The target is an antibiotic biosynthesis monooxygenase from Alphaproteobacteria: MTTSRLAVTARFDIIPGKEAAFMKEMKKQAENSLSLEPDCHYFDICVDVDNPGRIILYELYEDAAAFEEHLASRHFAEFVETITPMITAKEIERWNRV

The starting binder is an antibody Fv: VH: QVQLVQSGAEVKKPGSSVKVSCKASGGSFSTHIIHWVRQAPGQGLEWMGGILPFLNLIDYNQRFKGRVTITADESTSTAYMELSSLRSEDTAVYYCARGLGKGSLRGPLEYWGQGTLVTVSS VL: DIVMTQTPLSLSVTPGQPASISCRSSQSLVNRRGDNLLHWYLQKPGQSPQLLIYFASNRASGVPDRFSGSGSGTDFTLKISRVEAEDVGVYYCMQNVGSTPTFGQGTKLEIK

Here is the predicted structure of the unmutated complex.
Amino acid sequence: MTTSRLAVTARFDIIPGKEAAFMKEMKKQAENSLSLEPDCHYFDICVDVDNPGRIILYELYEDAAAFEEHLASRHFAEFVETITPMITAKEIERWNRV
Amino acid sequence: QVQLVQSGAEVKKPGSSVKVSCKASGGSFSTHIIHWVRQAPGQGLEWMGGILPFLNLIDYNQRFKGRVTITADESTSTAYMELSSLRSEDTAVYYCARGLGKGSLRGPLEYWGQGTLVTVSS
Amino acid sequence: DIVMTQTPLSLSVTPGQPASISCRSSQSLVNRRGDNLLHWYLQKPGQSPQLLIYFASNRASGVPDRFSGSGSGTDFTLKISRVEAEDVGVYYCMQNVGSTPTFGQGTKLEIK
């Protein structure tokens, strides 16, 4: 009998010159997740200390079902559509938080 | 209008593998699950697995785990399903399908490809 | 895996008469928002499946209003108020609540 929250890490590499536009959309997405998703508990945005074009997210959800609701949300779909032409790479990973 | 166009029919020998493609057009690709469903001749529908391309998040039906590899290429809006170690029981029509638009990962399979017949015979 | 059981497996109907197909699941199909994750498809002869009803009772775009879905939890019904020749084919229910989506065995509808 073990329940653990689901952590998500995401990394984005941003097209040079689009960093400010990306960050505007990223902050909007973080605010939407925290305000609209009761089971999204944490959403940090970090910028690489040396590379303004490299972003790391740390997100925390109650469980896998909460993350599925995040992925199915309208605000997430709009975010993805908006930021896709701004990035060169991404990587998203899921973790059990202990 | 969302359309899913699959690669053509294949005839394969037992023990080989097959890779079926599914090209999506007319809508968002990366934020919808592309599902793979097969139908043996005269039989019902069997879900094989699915991929959410933006996250490269893949689920497999455990009955196929180890033999099925599902991938997606966001730049070409194309999903792939590869089935290895083919047996005669794998003779079937293979469909790709996409869920109902934005807002549901657990929605129905609204858009279906035309199907790809894979025949496995010696 | 959630087992989906359809009855009947075959139906022969006079044009203009109603038809009813039952779908029963081995466990509840309700998600935490209260949605019933049960969907109905029609596969016409020689064609890919097409969506008819989603979330138990919502008609897909372009589906005539003679098709209706009802039910909740584990027991679901698809009704056709007046069967037409174009309705022939195999009807499948599908659940998408579990980790592995599963289909019923199918119900073949024919015109007699």

The site has a hydrophobic middle (Phe67, Leu71, Phe76, Val80, Ile92), bordered by acidic Asp39, Asp63, Glu68 and Glu69 and by basic strand residues Lys90 and Arg94. Antibody residues are marked VH or VL, unmarked ones are the target's, and numbering is sequential along each chain. All structures and binding effects here are model predictions, so experiments might disagree.

The first mutant has isoleucine in place of both VH Leu52 and VH Phe54, methionine in place of VH Leu105, and glutamate in place of VL Arg32. Both leucines rest on Leu71, the phenylalanine sits among Phe12, Phe76, Val80, Lys90 and Ile92, and the arginine pairs with Asp39, Asp63 and Glu69. The predicted effect on binding is strongly negative. No reliable complex emerges, but a glutamate facing those acids would probably be repelled.

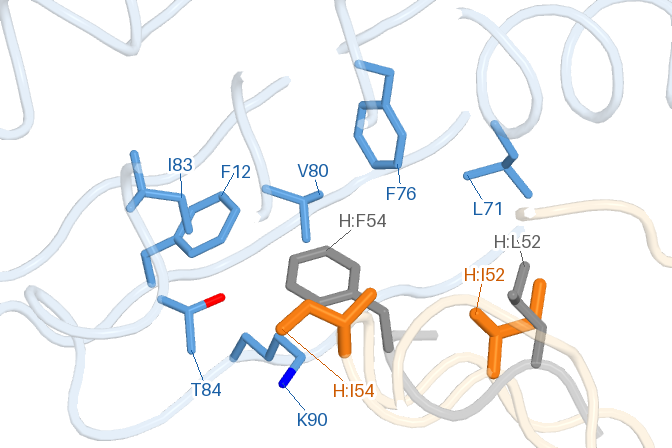
Isoleucines at VH 52 and 54 near Leu71, Phe76 and Val80, with old side chains gray, new ones orange and target residues blue. Only one of the repeated predictions is pictured each time, with dashes for its possible hydrogen bonds; some don't hold up in repeat predictions, and the text doesn't count them.

Again from the starting design come tyrosines in place of VH Lys102 and VH Gly103, threonine in place of VH Ser104, and tryptophan in place of VH Leu105. The lysine is free, the glycine and serine graze Ala72, and the leucine lies against Glu68, Leu71 and Ala72. The model expects greatly diminished binding and cannot place the antibody confidently. This much bulk may crowd CDR-H3 against the helical face.

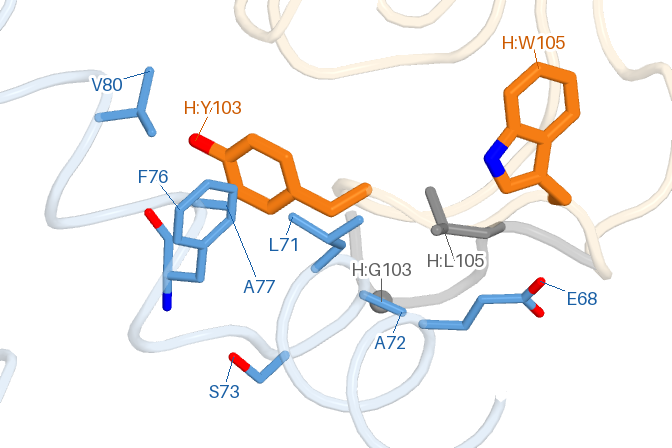
VH Tyr103 and VH Trp105 overlaid on the starting pose, near Leu71, Ala72 and Phe76.

Next are isoleucine in place of VH Thr31, leucine in place of VH Gly103, and asparagines in place of VH Ser104 and VL Asp35. The threonine contacts Val80, the glycine and serine skim Ala72, and the aspartate has no partner. The computed verdict is stabilizing, and this becomes the current lead. VH Leu103 covers Leu71, Phe76, Ala77 and Val80, plausibly burying surface that glycine cannot. CDR-H2 also trades some packing for backbone hydrogen bonds (VH Phe54 to Lys90, VH Ile58 to Arg94) and a salt bridge from VH Asp59 to Arg94, so no single swap can claim the gain.

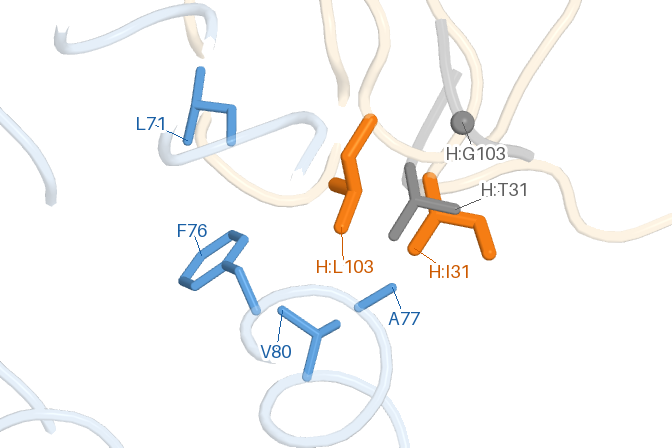
VH Leu103 and VH Ile31 near Leu71, Phe76, Ala77 and Val80, with the old binder overlaid on the new pose.

Now take asparagine in place of VH Asp59, arginine in place of VH Leu105, tyrosine in place of VH Arg106, and glycine in place of VL Arg33. The aspartate pairs with Arg94, VH Leu105 and VH Arg106 meet Glu68, and VL Arg33 pairs with Glu69. The prediction is that binding weakens sharply. The pose is uncertain, though removing salt bridges on both flanks is a likely cause.

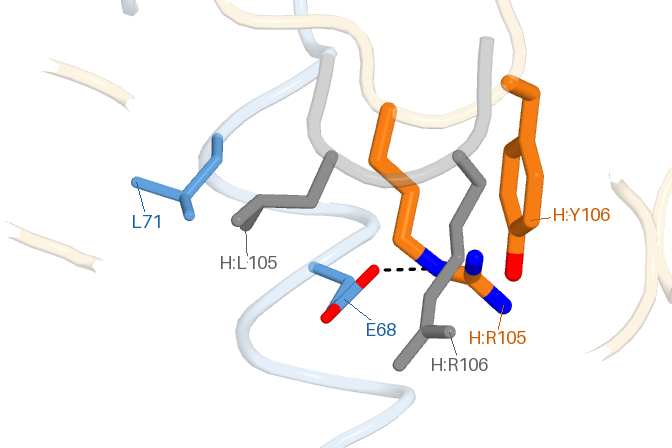
Arginine at VH 105 and tyrosine at VH 106, with Glu68 and Leu71.

Another mutant puts tyrosine in place of VH Ile33, glutamate in place of VH Gly107, serine in place of VL Asn36, and phenylalanine in place of VL Pro101. None of the old residues steadily contacts the target. The modelled effect is positive, and all four swaps are kept. VH Tyr33 brushes Leu71 and VH Asn104 settles on Ala72, while VH Leu55 and VH Leu105 lose packing. These contacts do not clearly explain the gain.

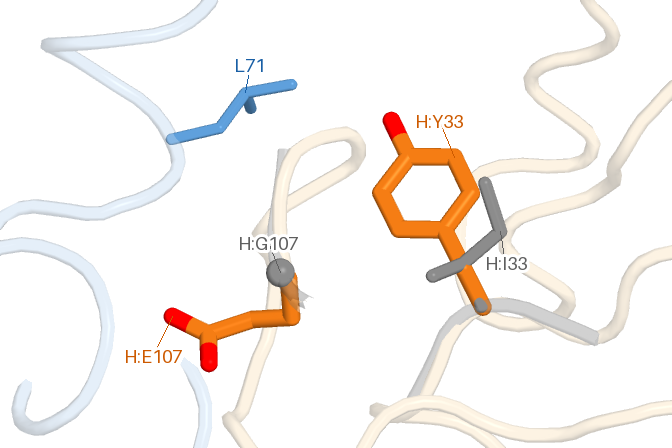
Tyrosine at VH 33 and glutamate at VH 107, with Leu71.

Then come leucine in place of VH Phe54, threonine in place of VH Ile58, asparagine in place of VH Arg106, and tyrosine in place of VL Arg32. The phenylalanine contacts Val80, Ile87 and Lys90, the isoleucine's backbone bonds to Arg94, and the arginines pair with Glu68 and Asp39 respectively. Expected binding is much diminished, with no dependable pose. Losing positive charge opposite the acidic flank may be responsible.

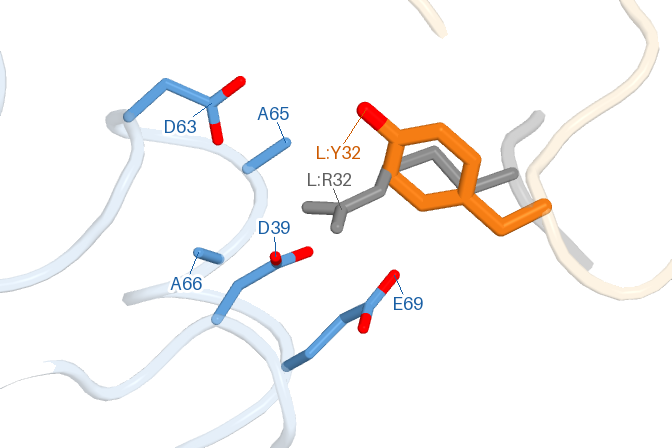
Tyrosine at VL 32 overlaid on the earlier pose, near Asp39, Asp63 and Glu69.

Leucine in place of VH Phe54 is also tried with isoleucine in place of VH Asp59, phenylalanine in place of VL Arg32, and glutamine in place of VL Arg33. The aspartate pairs with Arg94 and VL Arg32 with Asp39, while VL Arg33 grazes Glu69. The computed verdict is strongly destabilizing. VH Leu54 still meets Val80 and Lys90, but those salt bridges and the backbone bonds to Lys90 and Arg94 disappear, apparently outweighing packing gained elsewhere.

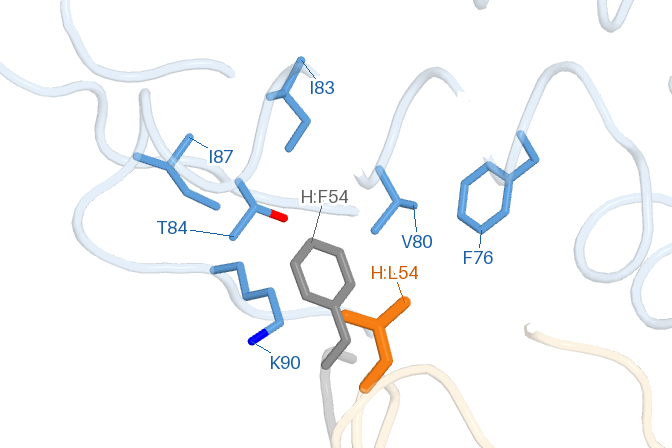
Leucine at VH 54 near Val80, Ile87 and Lys90.

Consider serine in place of VH Tyr33, alanine in place of VH Leu52, threonine in place of VH Ile58, and glycine in place of VH Glu107. Only the tyrosine, lightly at Leu71, and the isoleucine, at Arg94, reach the target. Predicted binding is far weaker. Threonine preserves the backbone bond, but the salt bridges from VH Glu74 to Lys90 and VH Arg106 to Glu68 break. Perhaps smaller side chains let the loops shift.

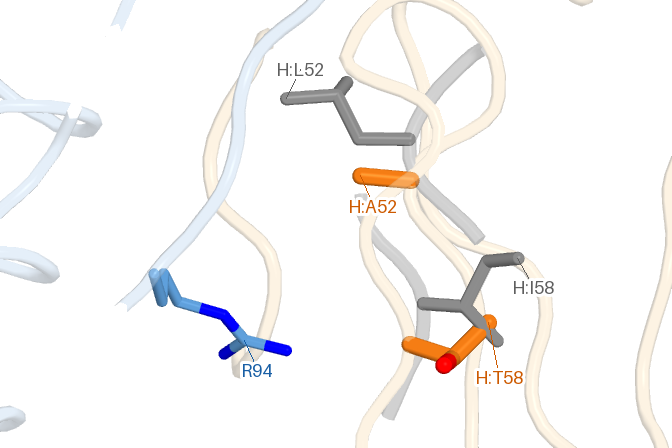
Threonine at VH 58 and alanine at VH 52, with Arg94.

The next swaps are tyrosine in place of VH His32, threonine in place of VH Gly99, arginine in place of VH Leu100, and lysine in place of VL Arg33. Of the old residues, only the arginine touches the target, faintly, at Glu69. The predicted effect is positive, making this the current lead. None of the new residues holds a contact, but VH Leu55 regains Leu71 and VH Leu57 reaches Phe67, suggesting an indirect benefit.

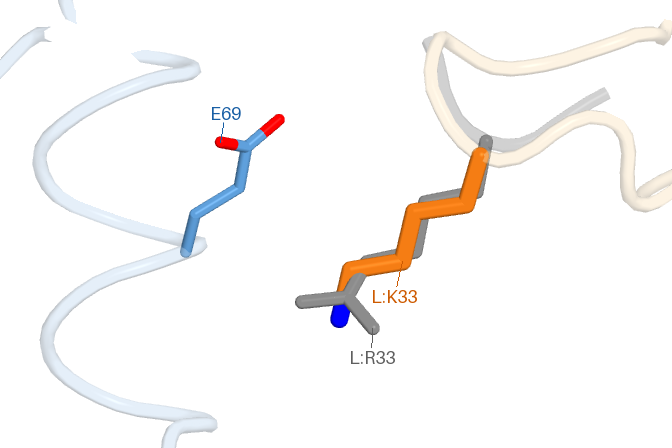
Lysine at VL 33, with Glu69.

Onto this go phenylalanines in place of VH Leu55 and VH Leu103, isoleucine in place of VH Leu57, and tyrosine in place of VL Ala60. VH Leu55 contacts Leu71 and Ile92, VH Leu103 contacts Phe76 and Ala77, and VH Leu57 spans Phe67, Ile92 and Arg94; the alanine is free. The computed verdict is roughly neutral, so the current lead stays. The rings reach more of the hydrophobic middle, but VH Ile57 keeps only Ile92 and the polar links to Arg94 vanish. Gains and losses may cancel.

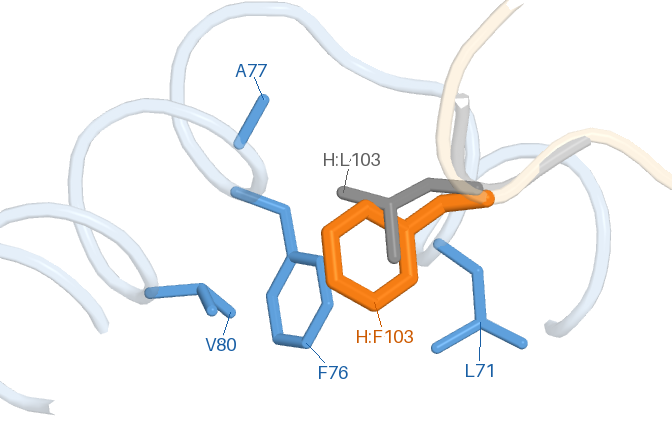
Phenylalanine at VH 103 near Leu71, Phe76, Ala77 and Val80.

Another mutant has serine in place of VH Ile31, glycine in place of VH Lys102, tryptophan in place of VH Leu105, and arginine in place of VL Lys33. The VH residues skim Val80, Ala77 and Glu68 respectively, and the VL lysine has no partner. The model expects much poorer binding. VL Arg33 actually gains a salt bridge to Glu69 and only faint contacts are lost, which leaves the size of the drop unexplained.

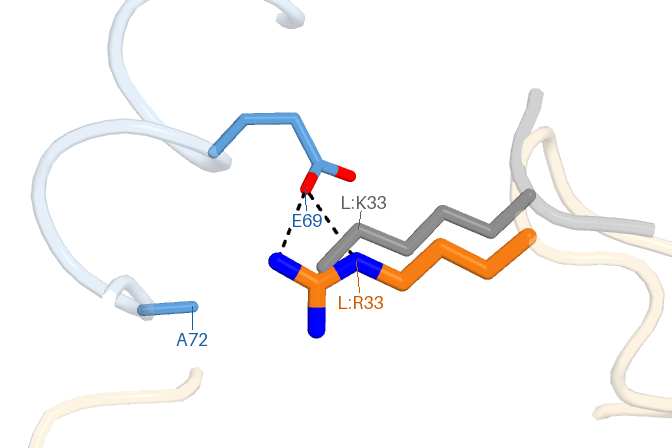
Arginine at VL 33, with Glu69 and Ala72.

Next come glutamine in place of VH Tyr33, methionine in place of VH Phe54, valine in place of VH Ile58, and glycine in place of VL Arg32. The tyrosine brushes Leu71, the phenylalanine rests on Val80 and Lys90, the isoleucine bonds to Arg94, and the arginine engages Asp39, Asp63 and Ala65. Binding is predicted to weaken greatly. Methionine keeps the packing and adds Phe76, so the lost arginine contacts and the loosened hold on Arg94 look likelier causes.

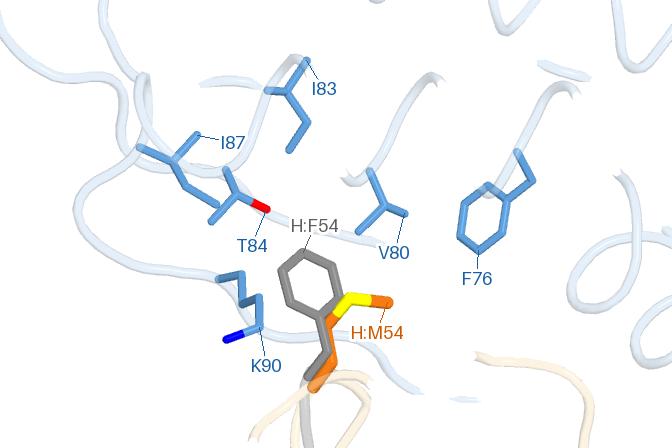
Methionine at VH 54 near Phe76, Val80 and Lys90.

Now take histidine in place of VH Tyr32, alanine in place of VH Tyr33, serine in place of VH Asn104, and tyrosine in place of VL Ala60. VH Tyr33 grazes Leu71, the asparagine sits on Ala72, and the others make no steady contact. The modelled effect is strongly negative. Both contacts go, and VH Leu57 leaves Phe67. VH Tyr33 may support the loops more than its light touch suggests.

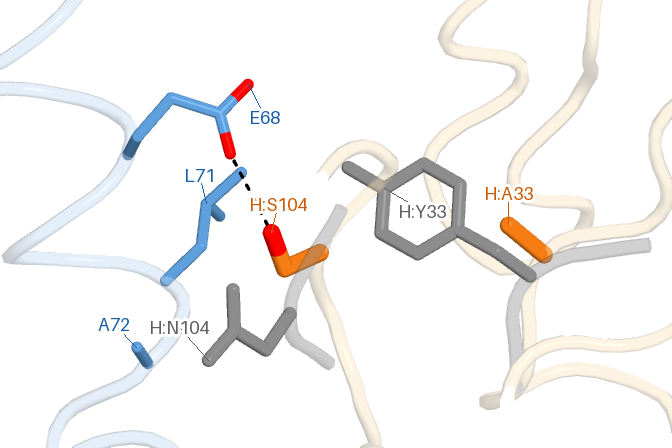
Serine at VH 104 and alanine at VH 33, with Glu68, Leu71 and Ala72.

A further mutant carries leucine in place of VH Phe54, isoleucine in place of VH Asn104, and histidines in place of VH Arg106 and VL Arg32. The phenylalanine meets Val80 and Lys90, the asparagine Ala72, and the arginines the acidic flank. The computed verdict is heavily destabilizing, and no trustworthy pose results. Histidine, shorter and mostly uncharged, probably cannot sustain arginine's salt bridges.

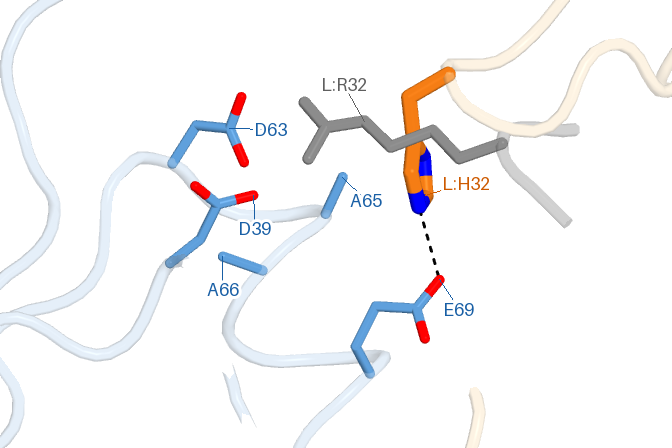
Histidine at VL 32 near Asp39, Asp63 and Ala65.

Then we have glutamine in place of VH Phe54, tyrosine in place of VH Asp59, phenylalanine in place of VH Leu103, and lysine in place of VH Leu105. The old partners include Val80, Arg94, Phe76 and, faintly, Glu68, in that order. Predicted binding falls steeply, leaving the pose unresolved. A polar group against Val80 and the loss of the charge facing Arg94 could both contribute.

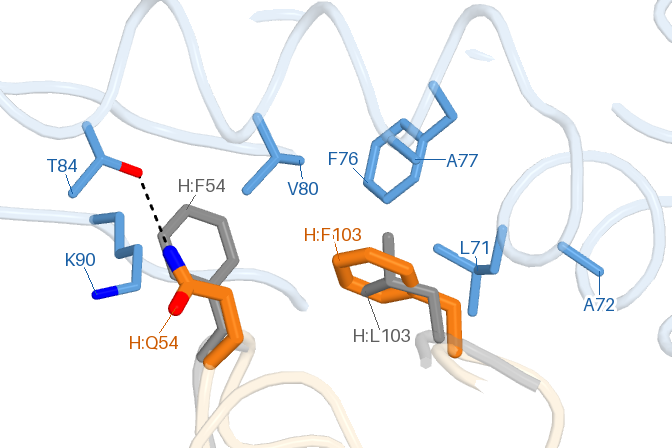
Phenylalanine at VH 103 and glutamine at VH 54 near Phe76, Val80 and Lys90.

Consider also leucines in place of VH Ile31, VH Phe54 and VL Arg32, with lysine in place of VH Arg106. The isoleucine skims Val80, the phenylalanine contacts Val80 and Lys90, and both arginines form salt bridges on the acidic flank. The predicted effect is strongly negative. The new VH leucines retain the old contacts, but VH Lys106 only grazes Glu68 and VL Leu32 loses Asp39 and Asp63, which points toward the missing salt bridges.

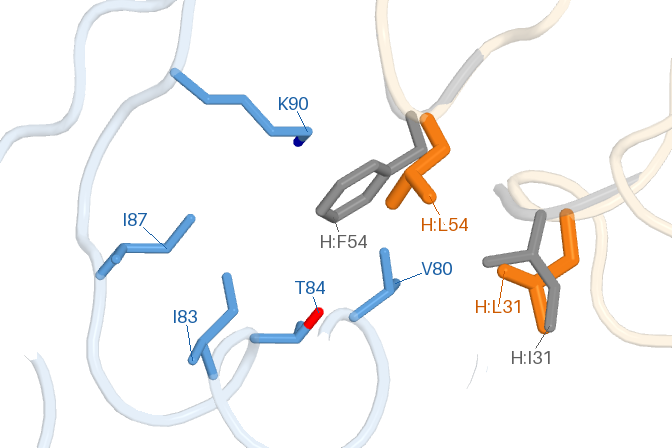
Leucines at VH 54 and 31 near Val80, Ile87 and Lys90.

The best design, predicted to bind far better than the start, combines the swaps of the third, fifth and ninth mutants: VH: QVQLVQSGAEVKKPGSSVKVSCKASGGSFSIYYIHWVRQAPGQGLEWMGGILPFLNLIDYNQRFKGRVTITADESTSTAYMELSSLRSEDTAVYYCARTRGKLNLREPLEYWGQGTLVTVSS VL: DIVMTQTPLSLSVTPGQPASISCRSSQSLVNRKGNSLLHWYLQKPGQSPQLLIYFASNRASGVPDRFSGSGSGTDFTLKISRVEAEDVGVYYCMQNVGSTFTFGQGTKLEIK

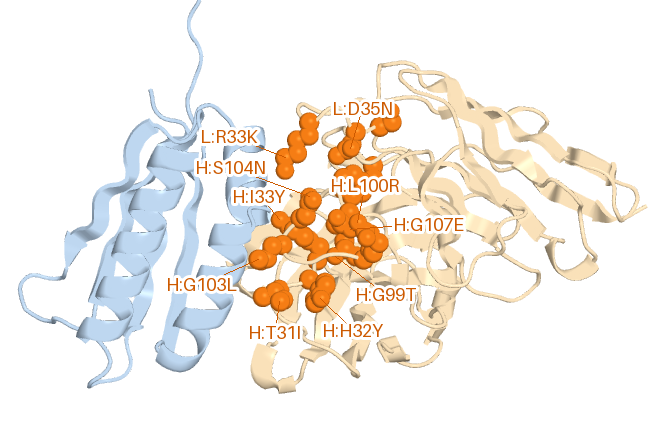
The final complex, target pale blue and binder pale orange, with side chains that differ from the start as orange spheres.

Since swaps always come in groups, preferences at single positions are inferences. Over the hydrophobic middle, the predictions favor nonpolar side chains: VH Phe54 on Val80, VH Leu55 on Leu71 and Ile92, VH Leu57 on Phe67, and VH Leu103 on Phe76 and Ala77, with VH Asn104 alongside on Ala72. On the acidic flank they favor arginine, with VL Arg32 facing Asp39 and Asp63 and VH Arg106 facing Glu68. On the basic flank they favor acids, VH Glu74 at Lys90 and VH Asp59 at Arg94, plus the backbone bond from VH Ile58, although extra packing may offset losing the Arg94 links.

The predictions argue against replacing either of those arginines, shrinking VH Tyr33, or crowding CDR-H3 with several aromatics. Every mutant that replaces VH Phe54 or VH Leu105 also fares much worse in the model, so both are best left in place.